# Reviewing a minibinder against riboflavin synthase

The surface under review, on bacterial riboflavin synthase, combines the N-terminus, a loop with exposed aromatic and aliphatic side chains, and a helix whose nonpolar face is bordered by charges. The starting design, a 90-residue helical minibinder, covers this surface and reaches the target's C-terminal tail. All structures and binding outcomes here are computer predictions, not measurements.

Target sequence: MFTGLVEEIGQIKKVDRTGSSCRLTIACHKVLEGTKAGDSIAVNGTCLTVMAFDGSTFSCDVTPETMRRTAFSLFASGTPVNLERALRFCDRLGGHIVLGHVDFTGRILSSEKEGIALNLTFSAEEKYMKYILEKGSVAVDGVSLTVAKRGDSSFMISLIPHTGSLTVLSAKRIGEPVNIECDYLGKYIEQLMQKEHEGVTTKRLKDLGYGGHYGI

Starting binder: DRALLRRRFNQIMDALDASNARMARVIRRLYESDEDFRAALYEIFLRVRAANGGSPAGEERAANDFQEAMFSFLHELAERAGDRRARRRR

Structure prediction before any mutation:
């Protein structure tokens, strides 16, 4: 799991397509420090397993399911990507809890300056909007961002220059796709706090379909 | 054992509290109030420890794997809670 605090902008070196899957070779520096085969690295917010690495690259396989949920089909040699290494036990949880499980691909609908900030509006599928809360968190290409405004099938974030310079987001244009992961846990925590304030008891696992044996 | 589970859980909650005290408070209350949640975490804890062996390196991997598995479980709970509410609105 991850925080949505991007560590490095890497670059796609090679894309080896096989049917509806692929193998990526990614050039980077910082995220290779202490990396071993089998480790997880988020690539534009997608958790991928390191298959192999050397002094300047790592490789990972992308499943057909991941290819369908992400903009990875558009990757080519030279494409810049956001990179973040997986959290270790009790590491600081800076942004929010990001699993690296992309829910869907959105598109940039508008890009407008407001003072020093860049206001980006993204499309979202209506079914996910219940998880995209004003003042809540969302991960866009693996970047933890606060939702400034939302519509029926869209949301807006305000990108400050520091975050823009450290991620691929400021260079993206209207119509470009982005990987989006909703903050399901953030919504769940808000609901539990509201029920607690109203005197409603915490929702039980049995009410969610968990009881007795848990996926043995 | 259950004492070690509680220690691991509290270590994770202390780390979370430093950056998201609200979330840490709610998850702690869930742990204290829901027997099925504790039982699920205990099952995850035992599975993760068994998979990593008893060496110091194995215990470190088990602690990392437990943290990830716990938040993945919380995410699944959150997703199921949202899906049930959507069904009721239909």
């Amino acid at each position: 799991m991850f925080t949505g605090l991007v560590e490095e902008i890497g670059q796609i070196k090679k894309v080896d397509r096989t049917g509806s899957s692929c193998r990526l070779t990614i050039a980077c520096h910082k995220v290779l420090e202490g990396t071993k085969a089998g480790d997880s690295i988020a690539v534009n917010g997608t958790c991928l397993t390191v298959m192999a690495f050397d002094g300047s690259t790592f490789s990972c396989d992308v499943t057909p399911e991941t290819m369908r949920r992400t903009a990875f089909s558009l990757f080519a040699s030279g494409t810049p990507v956001n990179l973040e290494r997986a959290l270790r036990f009790c590491d600081r949880l800076g942004g929010h809890i990001v699993l690296g499980h992309v829910d869907f691909t959105g598109r940039i609908l508008s890009s407008e300056k407001e003072g020093i900030a860049l206001n980006l509006t993204f499309s979202a599928e209506e079914k996910y909007m219940k998880y995209i809360l004003e003042k809540g968190s969302v991960a866009v290409d693996g970047v933890s961002l606060t939702v400034a405004k939302r519509g029926d099938s869209s949301f807006m974030i305000s990108l400050i220059p520091h975050t823009g310079s450290l991620t691929v987001l400021s260079a993206k244009r209207i119509g470009e796709p982005v990987n989006i992961e909703c903050d399901y846990l953030g919504k769940y925590i808000e609901q539990l706090m509201q029920k607690e304030h109203e005197g409603v008891t915490t929702k039980r696992l049995k009410d969610l379909g968990y009881g007795g044996h848990y996926g043995i | 054992d259950r004492a070690l589970l509680r220690r691991r859980f509290n270590q994770i909650m202390d780390a979370l509290d430093a950056s998201n005290a609200r979330m840490a408070r709610v998850i702690r209350r869930l742990y204290e109030s829901d027997e099925d949640f504790r039982a699920a975490l205990y099952e995850i804890f035992l599975r993760v420890r068994a998979a990593n062996g008893g060496s110091p390196a194995g215990e470190e991997r088990a602690a990392n794997d437990f943290q990830e598995a716990m938040f993945s479980f919380l995410h699944e709970l959150a997703e199921r809670a949202g899906d049930r509410r959507a069904r009721r609105r239909r």

Labels such as F89 always denote target residues, while binder residues are given by position. Each trial is compared with the reference, the best design so far, which is initially the starting binder.

## Trial 1

The edits are S to N at position 19, R to N at position 25 and V to L at position 26. In the reference, serine hydrogen-bonds to the L93 backbone, arginine forms a salt bridge with E196, and valine packs against I189, L192 and M193.

The calculation disfavors this variant. Position 19 keeps its hydrogen bond, but the salt bridge disappears and leucine loses L192 as the binder shifts. The longer leucine may fit this nonpolar patch less well.

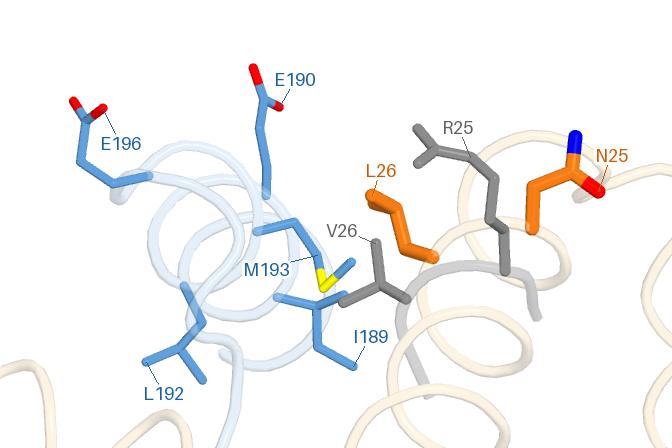
V to L at position 26 and R to N at position 25 near I189, L192, M193 and E196, with old side chains gray, new ones orange and target residues blue. The close-ups each come from a single predicted structure, whose polar contacts are dashed; the description keeps to bonds found in a majority of the models.

## Trial 2

This trial makes L to D at position 16, M to I at position 23, N to D at position 64 and R to P at position 84. The original residues touch, respectively, L93; L185 and I189; R88 and F89; and D207.

The combination is strongly disfavored, and no reliable binding arrangement emerges. A charge against the nonpolar L93 and a proline in a helix are both plausible causes.

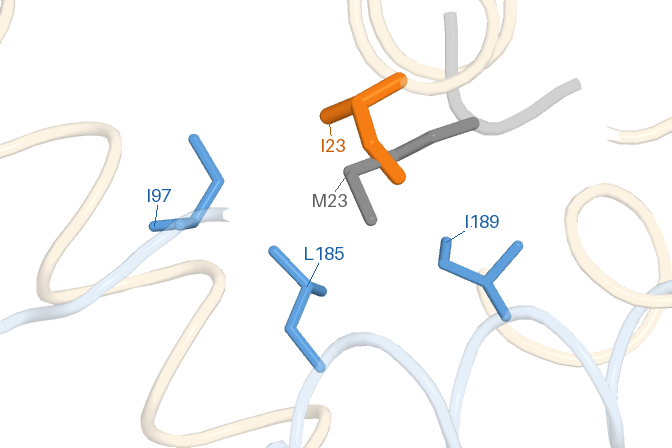
M to I at position 23, overlaid on the reference pose beside I97, L185 and I189.

## Trial 3

Here the edits are A to L at position 15, L to V at position 16, E to Y at position 43 and R to M at position 85. Alanine rests on C90, leucine on L93 and glutamate on Y214, while arginine hydrogen-bonds to Q191 near the like-charged K187.

The calculation strongly disfavors the set and cannot place the binder with confidence. Enlarging one side chain while shortening its neighbor might spoil the fit against the loop.

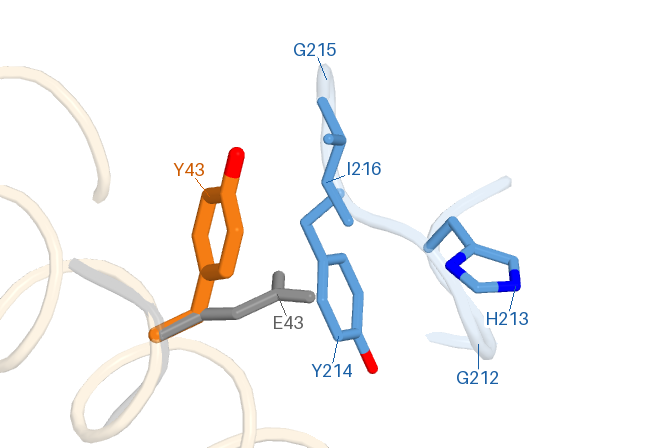
E to Y at position 43, overlaid on the reference pose near H213, Y214 and I216.

## Trial 4

The variant carries R to E at position 25, N to S at position 64 and F to Y at position 73. Arginine pairs with E196, asparagine contacts R88 and hydrogen-bonds to the F89 backbone, and phenylalanine lies against Y210.

It is neither favored nor disfavored. In a shifted pose, glutamate has no lasting partner, serine only grazes F89, and tyrosine brushes H213 and Y214. The lost salt bridge and hydrogen bond therefore appear dispensable in this setting.

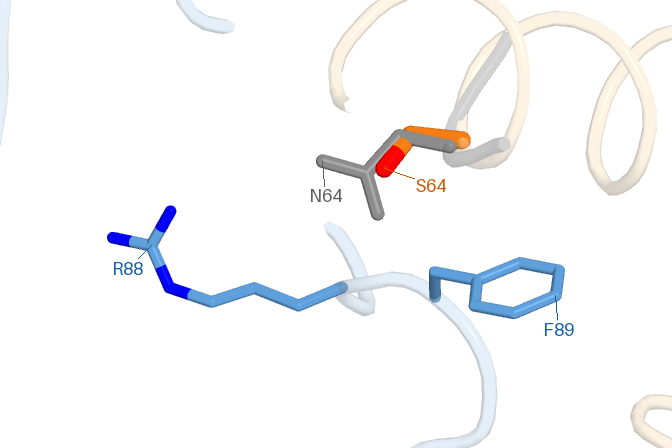
N to S at position 64, beside R88 and F89.

## Trial 5

The edits are R to Y at position 29, L to K at position 74 and R to Y at position 84. The old side chains form a salt bridge with E196, pack on L185 and touch D207, respectively.

This design is heavily disfavored by the calculation, with no dependable pose. Lysine would put a charge against the nonpolar L185, a likely cost, though losing the E196 pairing may also matter.

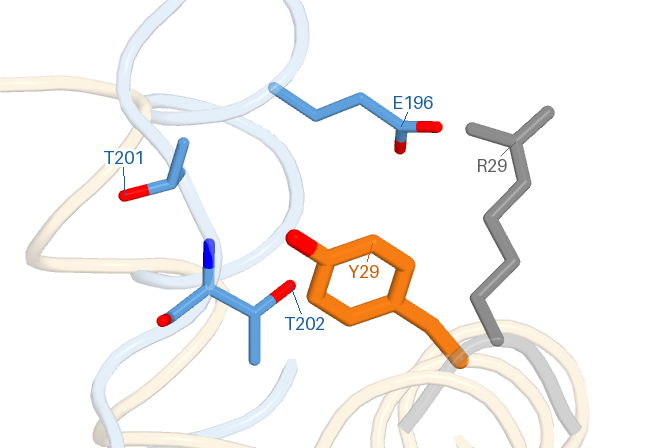
R to Y at position 29, overlaid on the reference pose near E196, T201 and T202.

## Trial 6

The binder's fourth helix receives F to W at position 73, L to I at position 74, H to L at position 75 and R to F at position 84. In order, these sites contact Y210; L185; L99 and Y184; and D207.

The result is strongly disfavored. As the binder moves, tryptophan meets Y214, isoleucine trades L185 for Y188, leucine adds L185, and phenylalanine skims Y131 and Y184. The added nonpolar bulk may displace the helix from a better seat.

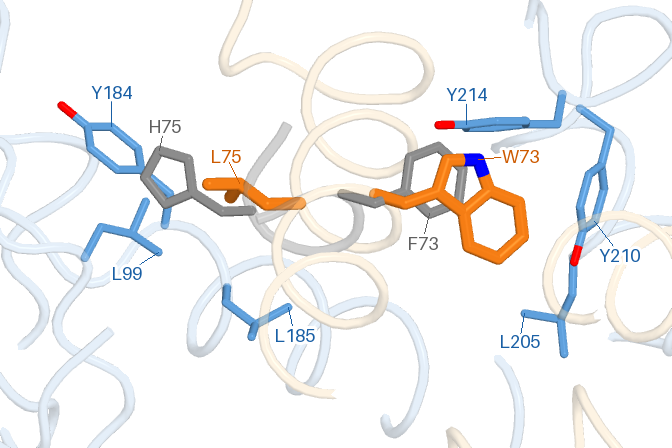
H to L at position 75 and F to W at position 73, with L99, Y184, L185, Y210 and Y214.

## Trial 7

This trial combines A to L at position 40, E to V at position 43 and E to Q at position 68. The first two sites lie against Y214, and the last hydrogen-bonds to the M1 backbone.

The calculation disfavors it by a wide margin, leaving the binder's placement uncertain. Crowding at Y214 or loss of an acid near the target's N-terminus could be responsible.

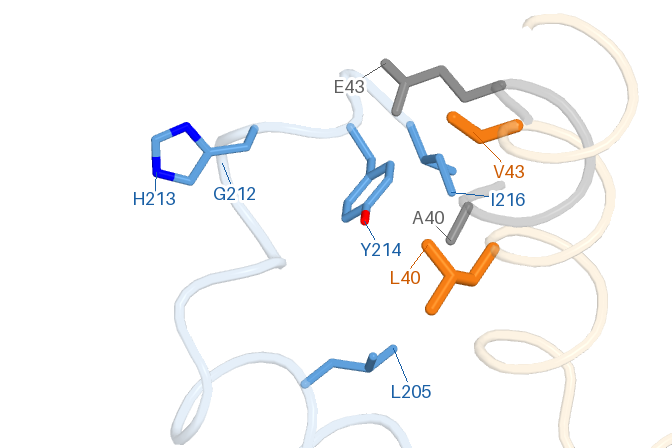
A to L at position 40 and E to V at position 43, near L205, H213 and Y214.

## Trial 8

The edits are E to D at position 68, A to G at position 78 and E to R at position 79. The first glutamate hydrogen-bonds to the M1 backbone, alanine packs on Y184 and Y188, and the second glutamate touches Y184.

The calculation favors this variant, which becomes the reference with all three edits. Aspartate keeps the hydrogen bond and also packs on M1, while glycine makes only faint contact. Arginine stays on Y184, and its backbone hydrogen-bonds to Y131. The binder shifts, bringing position 27 onto I189 and position 83 to Y131. Removing the methyl group may let the helix settle differently among the tyrosines, but no edit is tested alone.

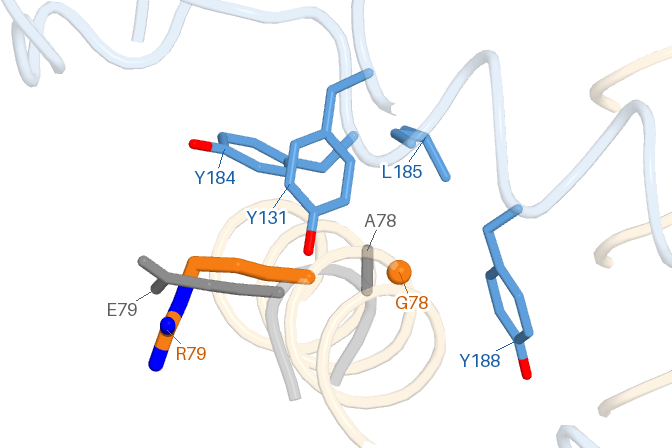
A to G at position 78 and E to R at position 79, among Y131, Y184, L185 and Y188.

## Trial 9

The variant has V to L at position 26, L to F at position 30, N to Y at position 64 and G to Y at position 82. Valine covers I189, L192 and M193, and asparagine contacts R88 and F89. Leucine lightly touches Y188, as glycine does K130 and Y131.

These larger side chains are strongly disfavored. The new leucine retains only I189, and phenylalanine takes up M193. Tyrosine at position 64 leaves F89 for L87 and R88, while tyrosine at position 82 engages K130 and Y131. Together they probably push the binder out of register, since position 71 also loses L185.

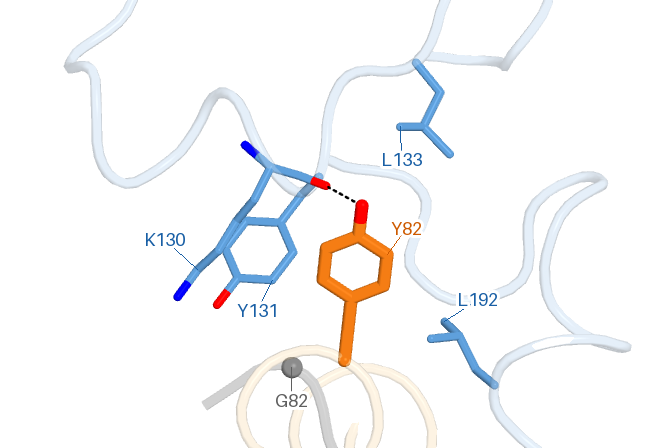
G to Y at position 82 near K130, Y131 and L133, with the reference binder overlaid on the new pose.

## Trial 10

The edits are R to E at position 22, S to A at position 72, H to S at position 75 and G to V at position 82. Arginine packs on M193, serine grazes L99, histidine lies against L99 and Y184, and glycine skims K130 and Y131.

Favored by the calculation, this design becomes the reference, and all four edits carry forward. Positions 22 and 72 keep their contacts, the new serine touches the target only lightly, and valine packs on K130, Y131 and K187. Valine may fill spare room without the pose shift seen in trial 9, while serine may ease crowding.

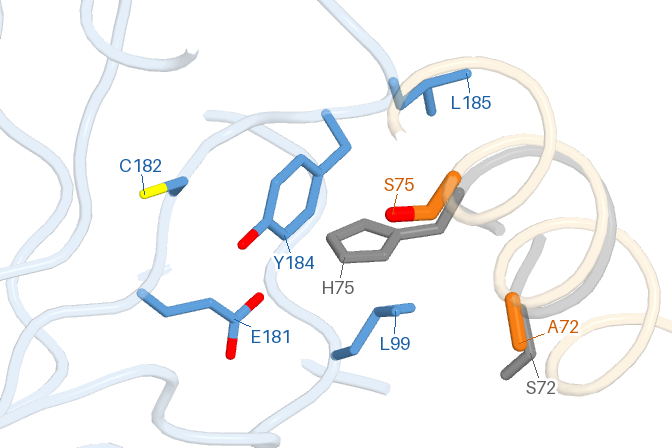
H to S at position 75 and S to A at position 72, near L99, Y184 and L185.

## Trial 11

This trial makes F to L at position 37, A to G at position 69 and R to E at position 80. None of these sites has a persistent target contact in the reference.

The calculation shows no clear preference, so the reference stands. The replacements also stay clear of the target, which probably explains the tolerance, although positions 16 and 64 lose packing on L93 and F89.

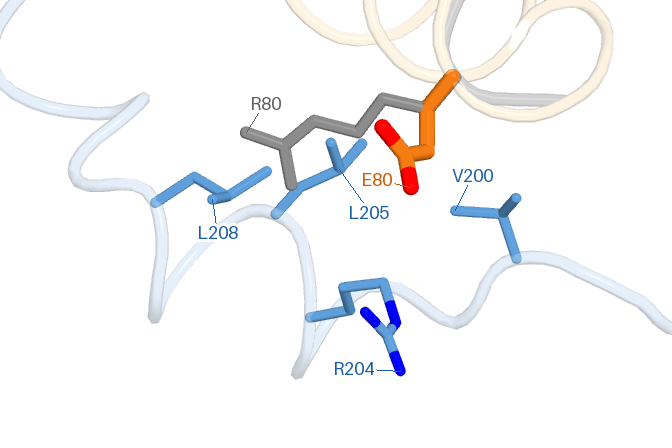
R to E at position 80 near R204, L205 and L208, with the reference binder overlaid on the new pose.

## Trial 12

The edits are A to S at position 15, V to T at position 26 and N to D at position 64. Alanine touches C90, valine covers I189, L192 and M193, and asparagine packs on F89 and hydrogen-bonds to its backbone.

The variant is strongly disfavored. Serine gains hydrogen bonds to the C90 and D91 backbones, and aspartate forms a salt bridge with R88. However, the pose shifts, threonine loses M193, and position 25 parts from E196. The new polar bonds may not repay placing a hydroxyl on a nonpolar patch.

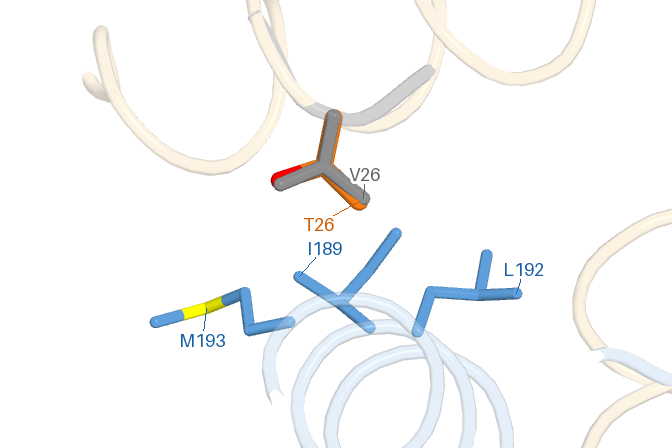
V to T at position 26 beside I189, L192 and M193, with the reference binder overlaid on the new pose.

## Trial 13

The variant carries Q to W at position 11, N to S at position 64, Q to F at position 67 and D to R at position 68. The first three sites all touch F89. Position 67 also contacts M1 and hydrogen-bonds to the R88 and C90 backbones, while positions 64 and 68 bond to the F89 and M1 backbones, respectively.

The calculation strongly disfavors these edits. Tryptophan adds C90, serine disengages, and phenylalanine and arginine keep their packing but lose the hydrogen bonds. Since serine at position 64 is tolerated in trial 4, the losses at positions 67 and 68 are likelier causes.

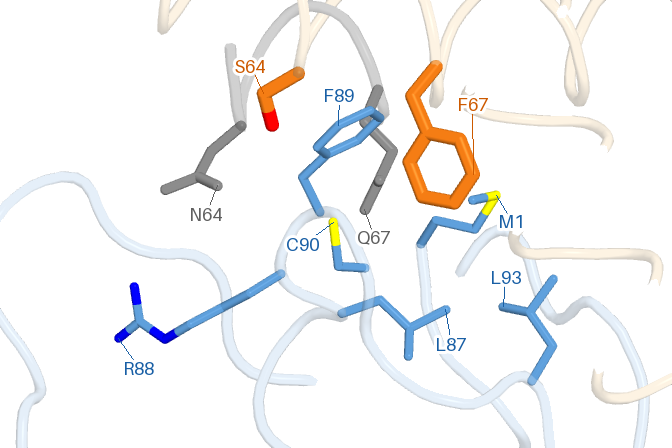
Q to F at position 67 and N to S at position 64, with M1, R88, F89 and C90.

## Trial 14

Here the edits are L to Y at position 16, R to A at position 25 and A to G at position 81. Leucine packs on L93, arginine pairs with E196, and alanine brushes Y188 and Q191.

This combination is disfavored. Tyrosine reaches I97 as well as L93, the salt bridge goes, glycine only grazes Q191, and position 23 loses L185. Because trial 4 tolerates losing that bridge, crowding by tyrosine or a loosened helix may matter more.

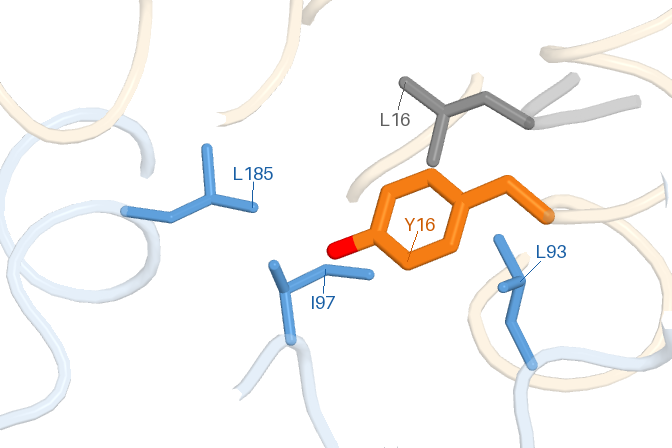
L to Y at position 16, near L93, I97 and L185.

## Trial 15

The edits are A to I at position 15, M to S at position 23, Q to F at position 67 and R to F at position 79. Alanine touches C90, methionine spans L185 and I189, glutamine bonds to the R88 and C90 backbones, and arginine lies against Y131 and Y184.

The calculation heavily disfavors the result. Isoleucine moves to F89 and L93, serine loses L185, and position 79 keeps both tyrosines. Phenylalanine at position 67 packs on M1, L87 and F89 but cannot supply glutamine's hydrogen bonds, a probable cost shared with trial 13.

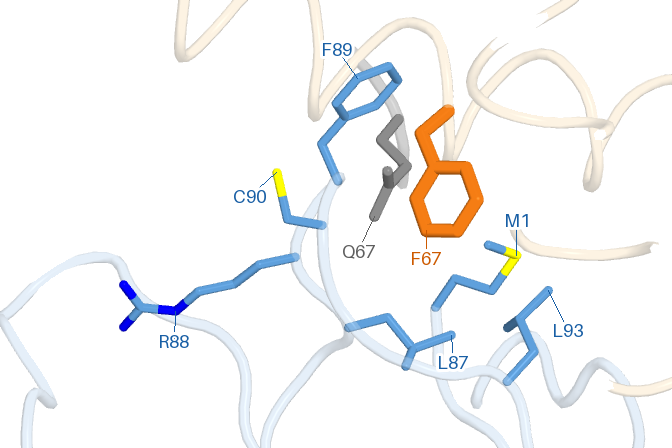
Q to F at position 67, among M1, L87, R88, F89 and C90.

## Trial 16

This trial makes R to P at position 8, V to R at position 26 and F to Q at position 71. Arginine rests on F89, valine on I189, L192 and M193, and phenylalanine on M1, I97 and L185.

The design is strongly disfavored, and no trustworthy complex is predicted. Polar replacements on both nonpolar patches are likely costly, and proline may disturb the first helix.

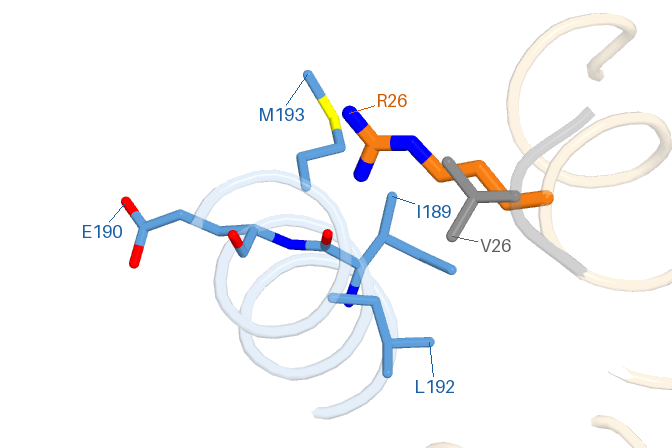
V to R at position 26, overlaid on the reference pose near I189, L192 and M193.

## The resulting design

The overall best is the trial 10 design, which includes the edits from trial 8. The calculation favors it strongly over the start and predicts its interface with confidence.

Final binder: DRALLRRRFNQIMDALDASNAEMARVIRRLYESDEDFRAALYEIFLRVRAANGGSPAGEERAANDFQDAMFAFLSELGRRAVDRRARRRR

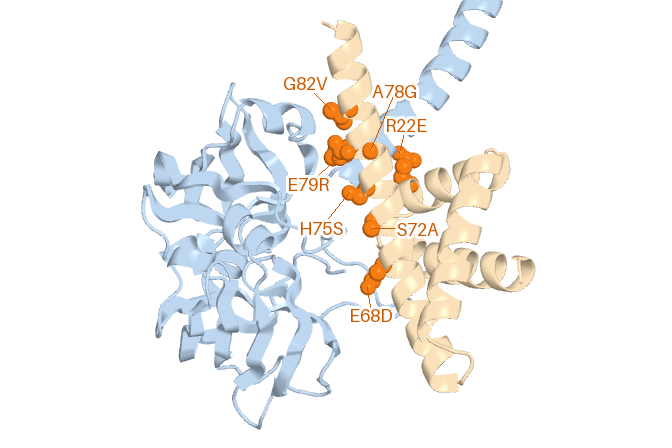
The final complex, with the target pale blue, the binder pale orange and side chains that differ from the start shown as orange spheres.

## What the predictions favor on this target

Every trial changes several residues, so preferences at single positions are inferences. The predictions favor a closely fitted nonpolar center: methionine at position 23, valine at 26, isoleucine at 27, phenylalanine at 71 and leucine at 74, together covering M1, I97, L185, I189, L192 and M193.

Along the loop, positions 8, 11 and 12 pack on F89, with alanine at 15 on C90 and leucine at 16 on L93. The target backbone here and at M1 suits polar partners: serine at position 19, glutamine at 67 and aspartate at 68.

Near Y184, the favored combinations place small residues at positions 75 and 78 and arginine at 79, with a compact valine at 82 against K130, Y131 and K187. Salt bridges from positions 25 and 29 to E196, and from 83 to K130, line the edge, though the one from position 25 can be spared in at least one setting. The final design makes no steady contact with the target's tail.

The predictions argue against polar or charged residues in the nonpolar center, a larger side chain at position 26, phenylalanine at 67, proline within helices, and bulk added simply to gain contacts.